Computational redesign of a 71-residue minibinder against the ribonuclease P protein component

The target was the protein component of bacterial ribonuclease P, from the Terrabacteria group; with its RNA partner, this enzyme trims the leader from precursor transfer RNA. The sequence used may be one domain of the protein.

Target sequence: MKHFNSIKKNRDFQEVYQNGRSLANKLLVMYIKKTDRPETRIGISVSRKVGNSVVRHRITRLIRESFRLHEDMVETGLDIVVVVRAAAKEENYKTIESAYLHLCGLHNILKKESK

The site considered here combines three kinds of surface on the target. One is a helical stretch around Q14, Y17, Q18 and N19, with K49 and V50 on another helical segment. The second is a set of strands carrying R21 to A24, V29, Y31, V83 and V84. The third is made of loops that include G20, S47 and R85. The site therefore offers aromatic rings, small nonpolar side chains, polar groups and positive charge. All structures and binding effects described below are computed predictions, not measurements.

The binder was a small helical protein. Each design below changed it at one position and was compared with the baseline, meaning the best design up to that point. The starting design was the first baseline, and its placement on the target could not be modelled with confidence.

Starting binder sequence: GVERLYRITKAAKKQGEDIEDMAKALLRMLKKAEGMDKKTKKKYIIFIAQNTDDADLRDEAYDAVVKVDNQ

Computed backbone of the complex, before any changes:
Amino acid sequence: MKHFNSIKKNRDFQEVYQNGRSLANKLLVMYIKKTDRPETRIGISVSRKVGNSVVRHRITRLIRESFRLHEDMVETGLDIVVVVRAAAKEENYKTIESAYLHLCGLHNILKKESK
Amino acid sequence: GVERLYRITKAAKKQGEDIEDMAKALLRMLKKAEGMDKKTKKKYIIFIAQNTDDADLRDEAYDAVVKVDNQ
């Protein structure tokens, strides 16, 4: 199984928050920053308001899965931070996936479809 | 004003003090601060989001960052 690239250090999250740009929908806030690295990485932040540790872990997994399954569609060389809003608390995978891809589209970071 | 409150709040956080009242006041001032440098305003709002224990304040701060980015 392919390992996906995650942002782990708080400093790297802060860099994306401060120097990237952000857009939001009802469920998520997405920050992006272009980097000098070839691979795109994702960091996920879930407020305690969203729920207990079980709820937060579940939503984190749904976003990780959305990133993993669509990684080939997203531009390379980005640091992406997804912040989960309280409204996402009880949403299923399809809704989370749609919200994630919606923000990717709004940020214009989806690769053009090719044959 | 805003810069002084930011510095006081940051120092209090570093010393392990409860910053929640100051953080709320700071965010309110940042939302009303017209003509403030966007990068500095964003920096101060992100400080609040990352350092508050209040989930409602954190959500409000992240919404404010989006507004700054899109003004």

The first design carried R58Y, in helix 4 of the binder. It was predicted to bind about as well as the baseline, so the starting sequence was kept. The edit exchanged a long, positively charged side chain for an aromatic one. Neither version had a reliable modelled placement, so no contact could be assigned to either residue, and the neutral result has no structural explanation.

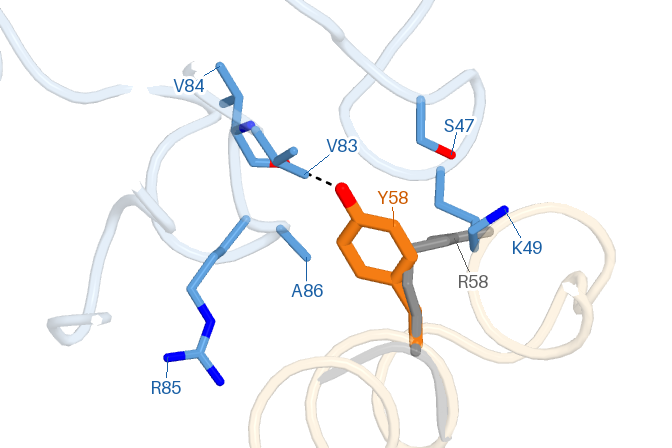
Close-up of R58Y, with the old binder laid onto the new pose, near target residues S47, K49, V84 and R85; the old side chain is gray, the new one orange and the target blue. Here and below, any dashes link polar atoms that lie close in one sampled model; the description keeps to bonds found in a majority of the models.

The next design tested D59I, one position further along helix 4. It was predicted to bind worse, and the baseline stayed as it was. Isoleucine removed a negative charge and put a branched nonpolar side chain in its place. The target has basic residues at this site, so losing an acid may have been costly, but neither model was dependable enough to show a contact that would confirm this.

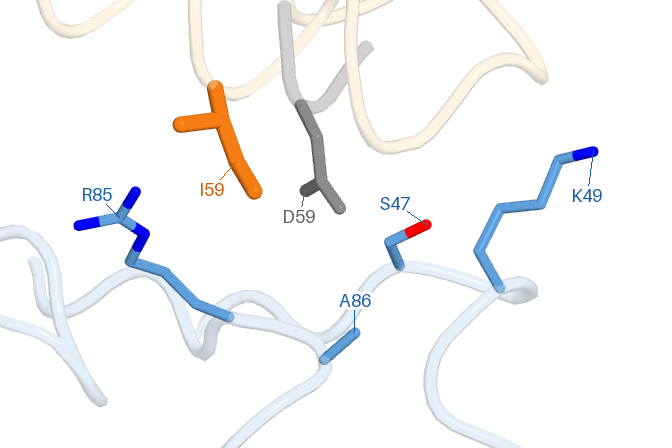
Close-up of D59I near target residues S47, K49, R85 and A86.

K42Y moved to helix 3 of the binder, replacing a flexible, positively charged lysine with tyrosine. The predicted effect was negative, and the edit was not carried forward. Again the placement was uncertain both before and after, so the contacts do not say what the lysine had been doing.

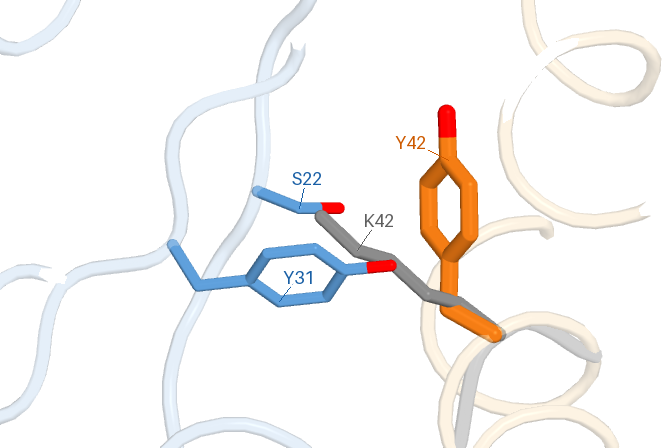
Close-up of K42Y, with the old binder laid onto the new pose, near target residues S22 and Y31.

V65L, in helix 4, enlarged one nonpolar side chain into another. No real change in binding was predicted, and the starting sequence remained the baseline. No trustworthy contact was modelled for either residue, which leaves the result unexplained.

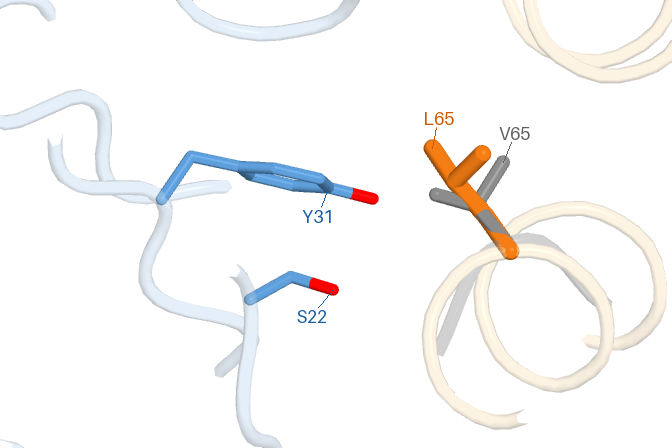
Close-up of V65L near target residues S22 and Y31.

V65A changed the same position in the other direction, trimming valine to the much smaller alanine. This design was predicted to bind better and became the new baseline. A65 made only slight contact with the target's S22 and Y31, so it gained little grip of its own. One inference is that a smaller side chain let the helix sit closer to the target. That fits the lack of benefit from the larger leucine, though the contacts do not prove it.

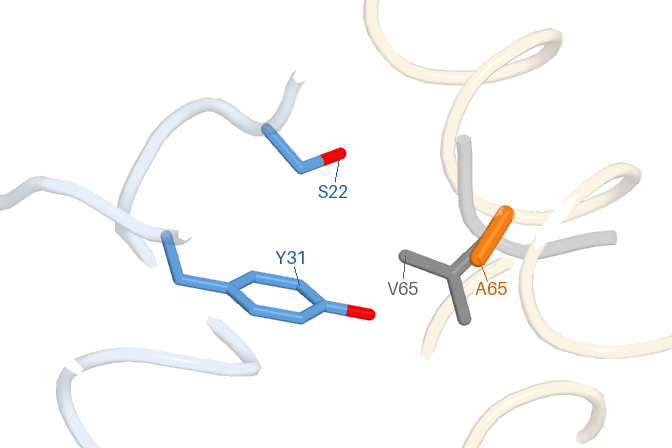
Close-up of V65A near target residues S22 and Y31.

Q50L, at a helix 3 position, was tried on this A65 baseline. It was predicted to bind far worse, and Q50 was retained. In the baseline, Q50 had only light contact with the target's Q14 and Y17; with leucine, the modelled placement was no longer reliable. The polar glutamine may suit the neighbouring polar Q14 better than a purely nonpolar side chain, but such light contact does not account for so large a predicted loss.

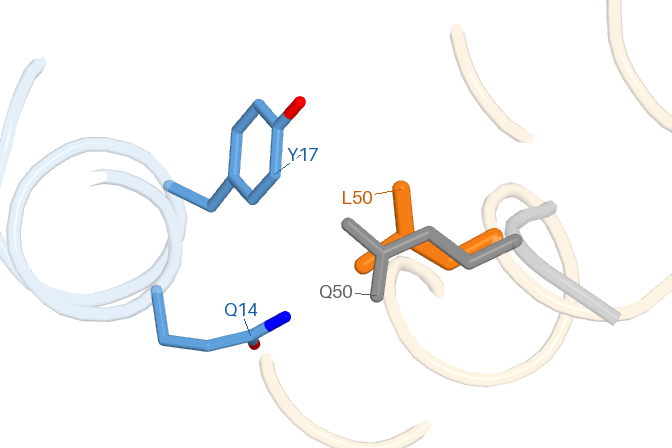
Close-up of Q50L near target residues Q14 and Y17.

N70S, near the end of helix 4, swapped one polar side chain for a shorter one. A large predicted loss followed, and the edit was dropped. In the baseline, the N70 side chain hydrogen-bonded to the backbone of the target's S22. No dependable contact remained for S70. Serine can also form hydrogen bonds, so its shorter reach is a plausible reason for the loss.

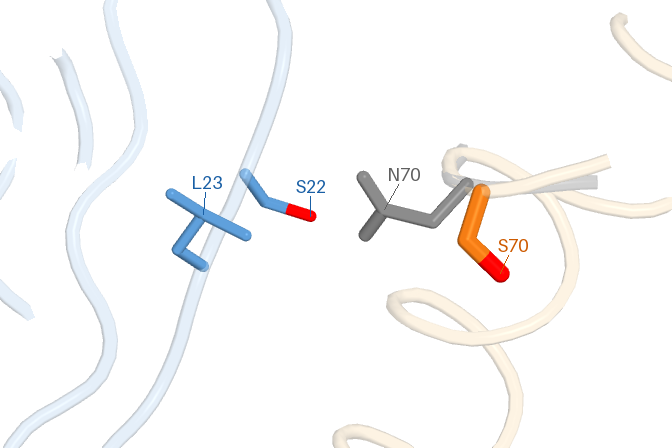
Close-up of N70S, with the variant laid onto the earlier design's pose, near target residues S22 and L23.

D63W replaced an acidic residue in helix 4 with a large aromatic one. It was predicted to bind far worse, leaving the baseline unchanged. D63 had formed a salt bridge with the target's R85, pairing opposite charges. Tryptophan carries no charge to replace that pairing, and its model showed no reliable contact.

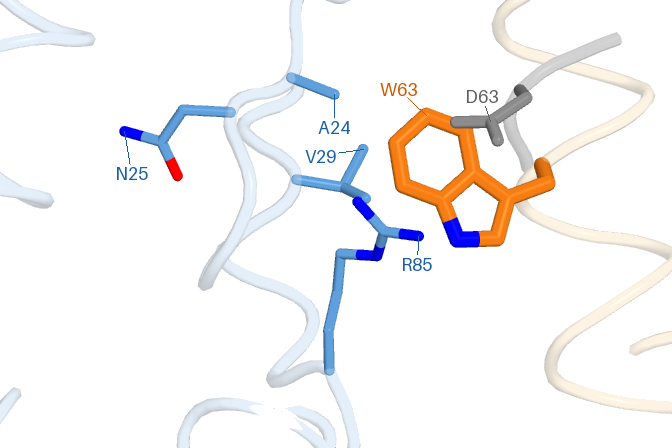
Close-up of D63W near target residues A24, N25, V29 and R85.

D59L returned to the position where isoleucine had been tried. The predicted effect was strongly negative, and D59 was kept. With the baseline now modelled more clearly, D59 could be seen in a salt bridge with the target's R85, like D63. Leucine, like isoleucine before it, could not supply the negative charge, which offers a consistent reading of both results.

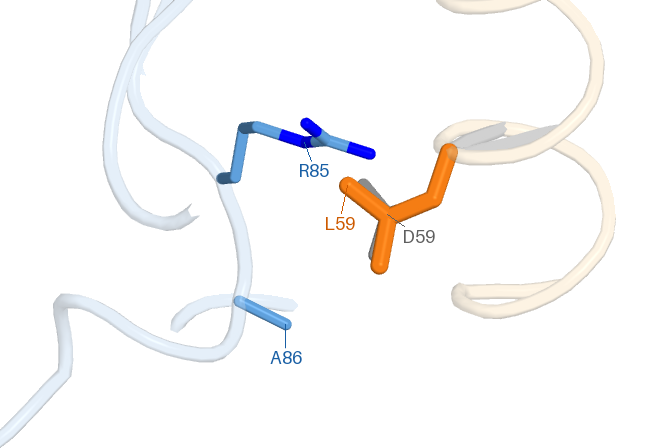
Close-up of D59L, with the variant laid onto the earlier design's pose, near target residues R85 and A86.

N70M exchanged the same asparagine for a longer, largely nonpolar side chain. It was predicted to diminish binding, so the baseline held. The hydrogen bond from N70 to the backbone of the target's S22 was again absent, and no steady placement took over. Methionine is poorly suited to replacing a hydrogen bond of this kind. Together with the serine result, this suggests that both polarity and length matter here.

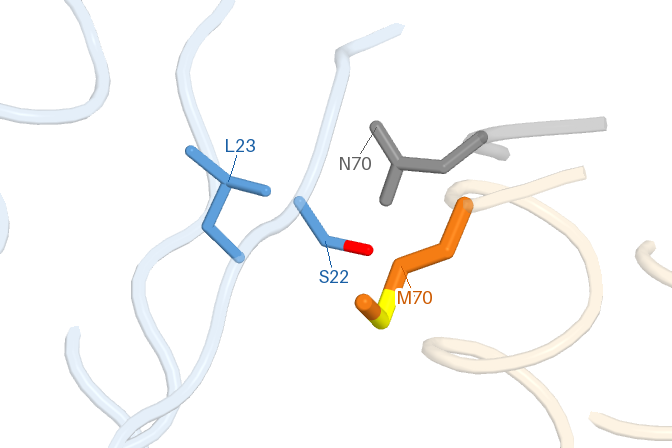
Close-up of N70M near target residues S22 and L23.

V66N placed a polar side chain at a nonpolar helix 4 position. A large drop in predicted binding resulted, and V66 was retained. The valine had packed against the target's S22 and L23. Asparagine is a poorer partner for the nonpolar L23, which may explain the loss of a reliable modelled interface.

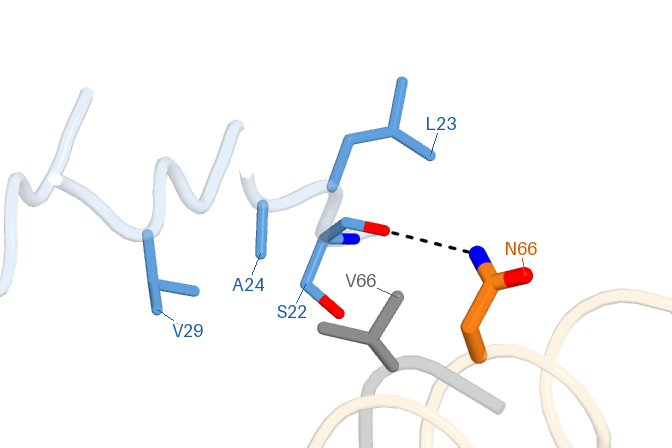
Close-up of V66N near target residues S22, L23, A24 and V29.

I46L, in helix 3, rearranged a nonpolar side chain without changing its size or polarity much. It was predicted to bind better, and the baseline now carried both V65A and I46L. The isoleucine had made only slight contact with the target's Y17-side neighbour Y31, whereas L46 packed against Y17 itself. The different branching of leucine probably allowed fuller contact with that aromatic ring.

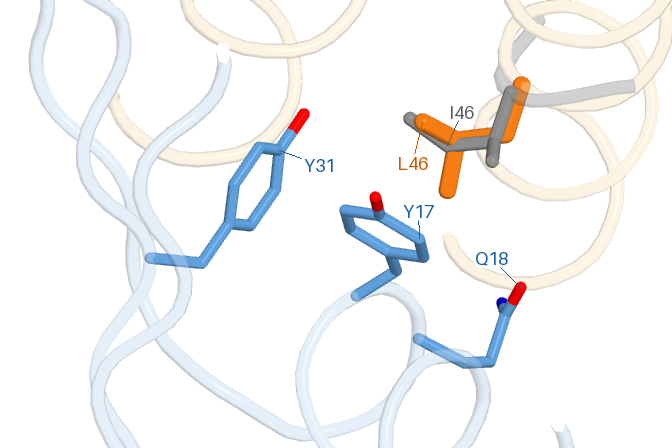
Close-up of I46L near target residues Y17, Q18 and Y31.

L46M then tested a more flexible nonpolar side chain at the same position. This was predicted to bind far worse, and L46 stayed. The packing against the target's Y17 was no longer modelled with any confidence. Since methionine is also nonpolar, polarity alone cannot account for the result; the position appears sensitive to side-chain shape.

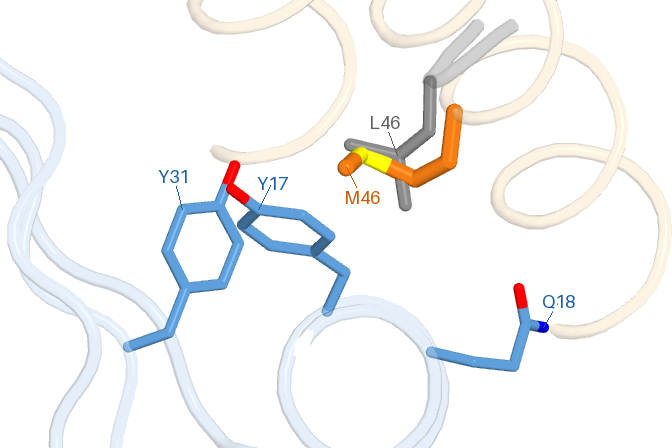
Close-up of L46M near target residues Y17, Q18 and Y31.

R58M revisited the helix 4 position first tested with tyrosine. The edit was predicted to boost binding and was carried forward, joining V65A and I46L in the baseline. R58 had packed on the target's S47 and hydrogen-bonded to the backbone of V84; M58 kept the packing but lost the hydrogen bond. Removing a positive charge near the target's basic R85 may have helped. Tyrosine had removed that charge too, without benefit on the starting design, so charge alone is not a sufficient explanation.

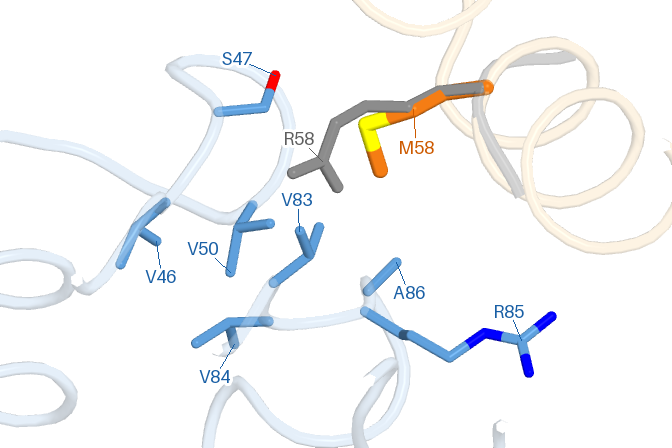
Close-up of R58M near target residues S47, V50, V84 and R85.

Q50L was tried again, now on the improved baseline. It was predicted to bind worse, and glutamine was kept once more. Here Q50 hydrogen-bonded to the target's Q14 and packed on Y17. Leucine preserved the packing but not the hydrogen bond, so the lost polar contact is the likeliest reason for the decline.

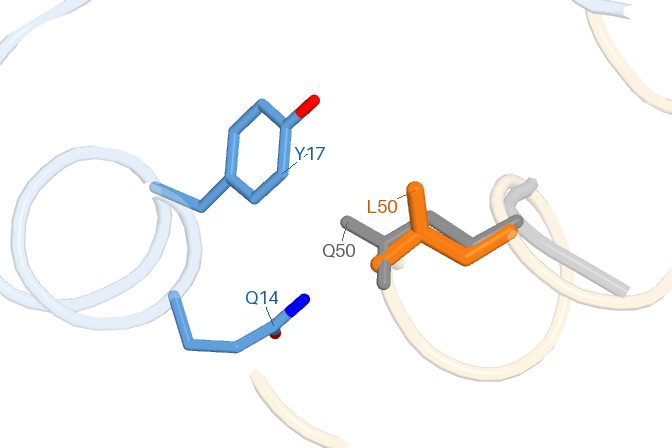
Close-up of Q50L near target residues Q14 and Y17.

K42N shortened the helix 3 lysine and removed its charge while keeping a polar group. The design was predicted to bind far worse and was set aside. K42 had hydrogen-bonded to the backbone of the target's Y17 and G20 and packed on Q18; N42 held no steady contact. Elsewhere, the binder's K39 lost its backbone hydrogen bond to Q18 and its packing there, and Y62 lost its packing on Y31. Asparagine is probably too short to replace lysine, and the disturbance spread beyond the edited position.

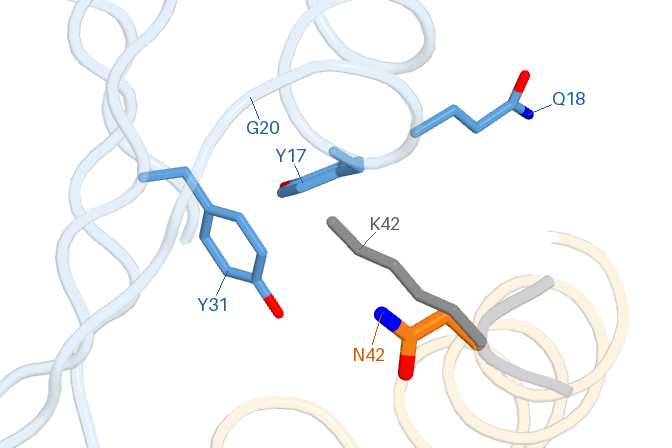
Close-up of K42N near target residues Y17, Q18, G20 and Y31.

Y62H replaced one aromatic side chain in helix 4 with a smaller, more polar one. A predicted gain in binding followed, and the edit entered the baseline. Y62 had packed on the target's V29, Y31 and V83; H62 kept all three contacts and added a hydrogen bond to Y31. That extra polar contact is a reasonable source of the gain. Other contacts shifted as well: L46 now also packed on Y31 and D59 on R85, while K42 no longer packed on Q18.

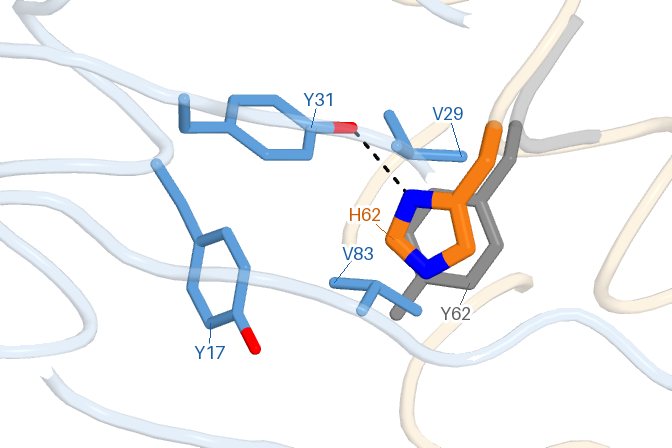
Close-up of Y62H near target residues Y17, V29, Y31 and V83.

This last design was the best overall, combining V65A, I46L, R58M and Y62H. It was predicted to bind far better than the starting design, and its interface was modelled with confidence.

Final binder sequence: GVERLYRITKAAKKQGEDIEDMAKALLRMLKKAEGMDKKTKKKYILFIAQNTDDADLMDEAHDAAVKVDNQ

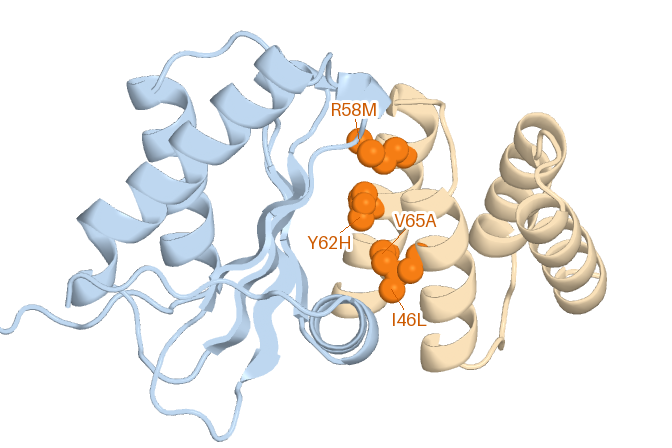
The whole final complex, with the target in pale blue, the binder in pale orange and the side chains that differ from the start shown as orange spheres.

The predictions favored a binder that uses helices 3 and 4 together and matches each part of the target with a distinct chemistry. Around the target's R85, they favored acids at positions 59 and 63. Both formed salt bridges in the final model, and every nonpolar or aromatic replacement tested there was predicted to weaken binding. Around Y17 and Y31, they favored leucine at position 46, where isoleucine and methionine both did less well, and an aromatic side chain that can also hydrogen-bond at position 62, where histidine outdid tyrosine.

Polar reach mattered at the edges of the site. Lysine at position 42 hydrogen-bonded to the backbone of Y17 and G20, and neither tyrosine nor asparagine was an adequate substitute. Glutamine at position 50 was favored over leucine on two different baselines, with its hydrogen bond to Q14 the probable advantage. Asparagine at position 70 reached the backbone of S22, and both a shorter polar residue and a nonpolar one were predicted to be worse. Near S22 and L23, position 66 suited valine rather than a polar side chain, while position 65 favored small alanine over valine or leucine.

Position 58 calls for more caution. Methionine was favored over arginine there despite losing a hydrogen bond, but tyrosine brought no gain on the starting design, so the lesson is specific to methionine rather than to any uncharged residue. Contacts from K39, D53, A55 and D69 also appeared in the final model, but those positions were never varied and their importance remains open. For this target, the predictions advise against removing the acids facing R85, shortening the polar side chains that reach the backbone, or placing polar groups where the binder packs against L23.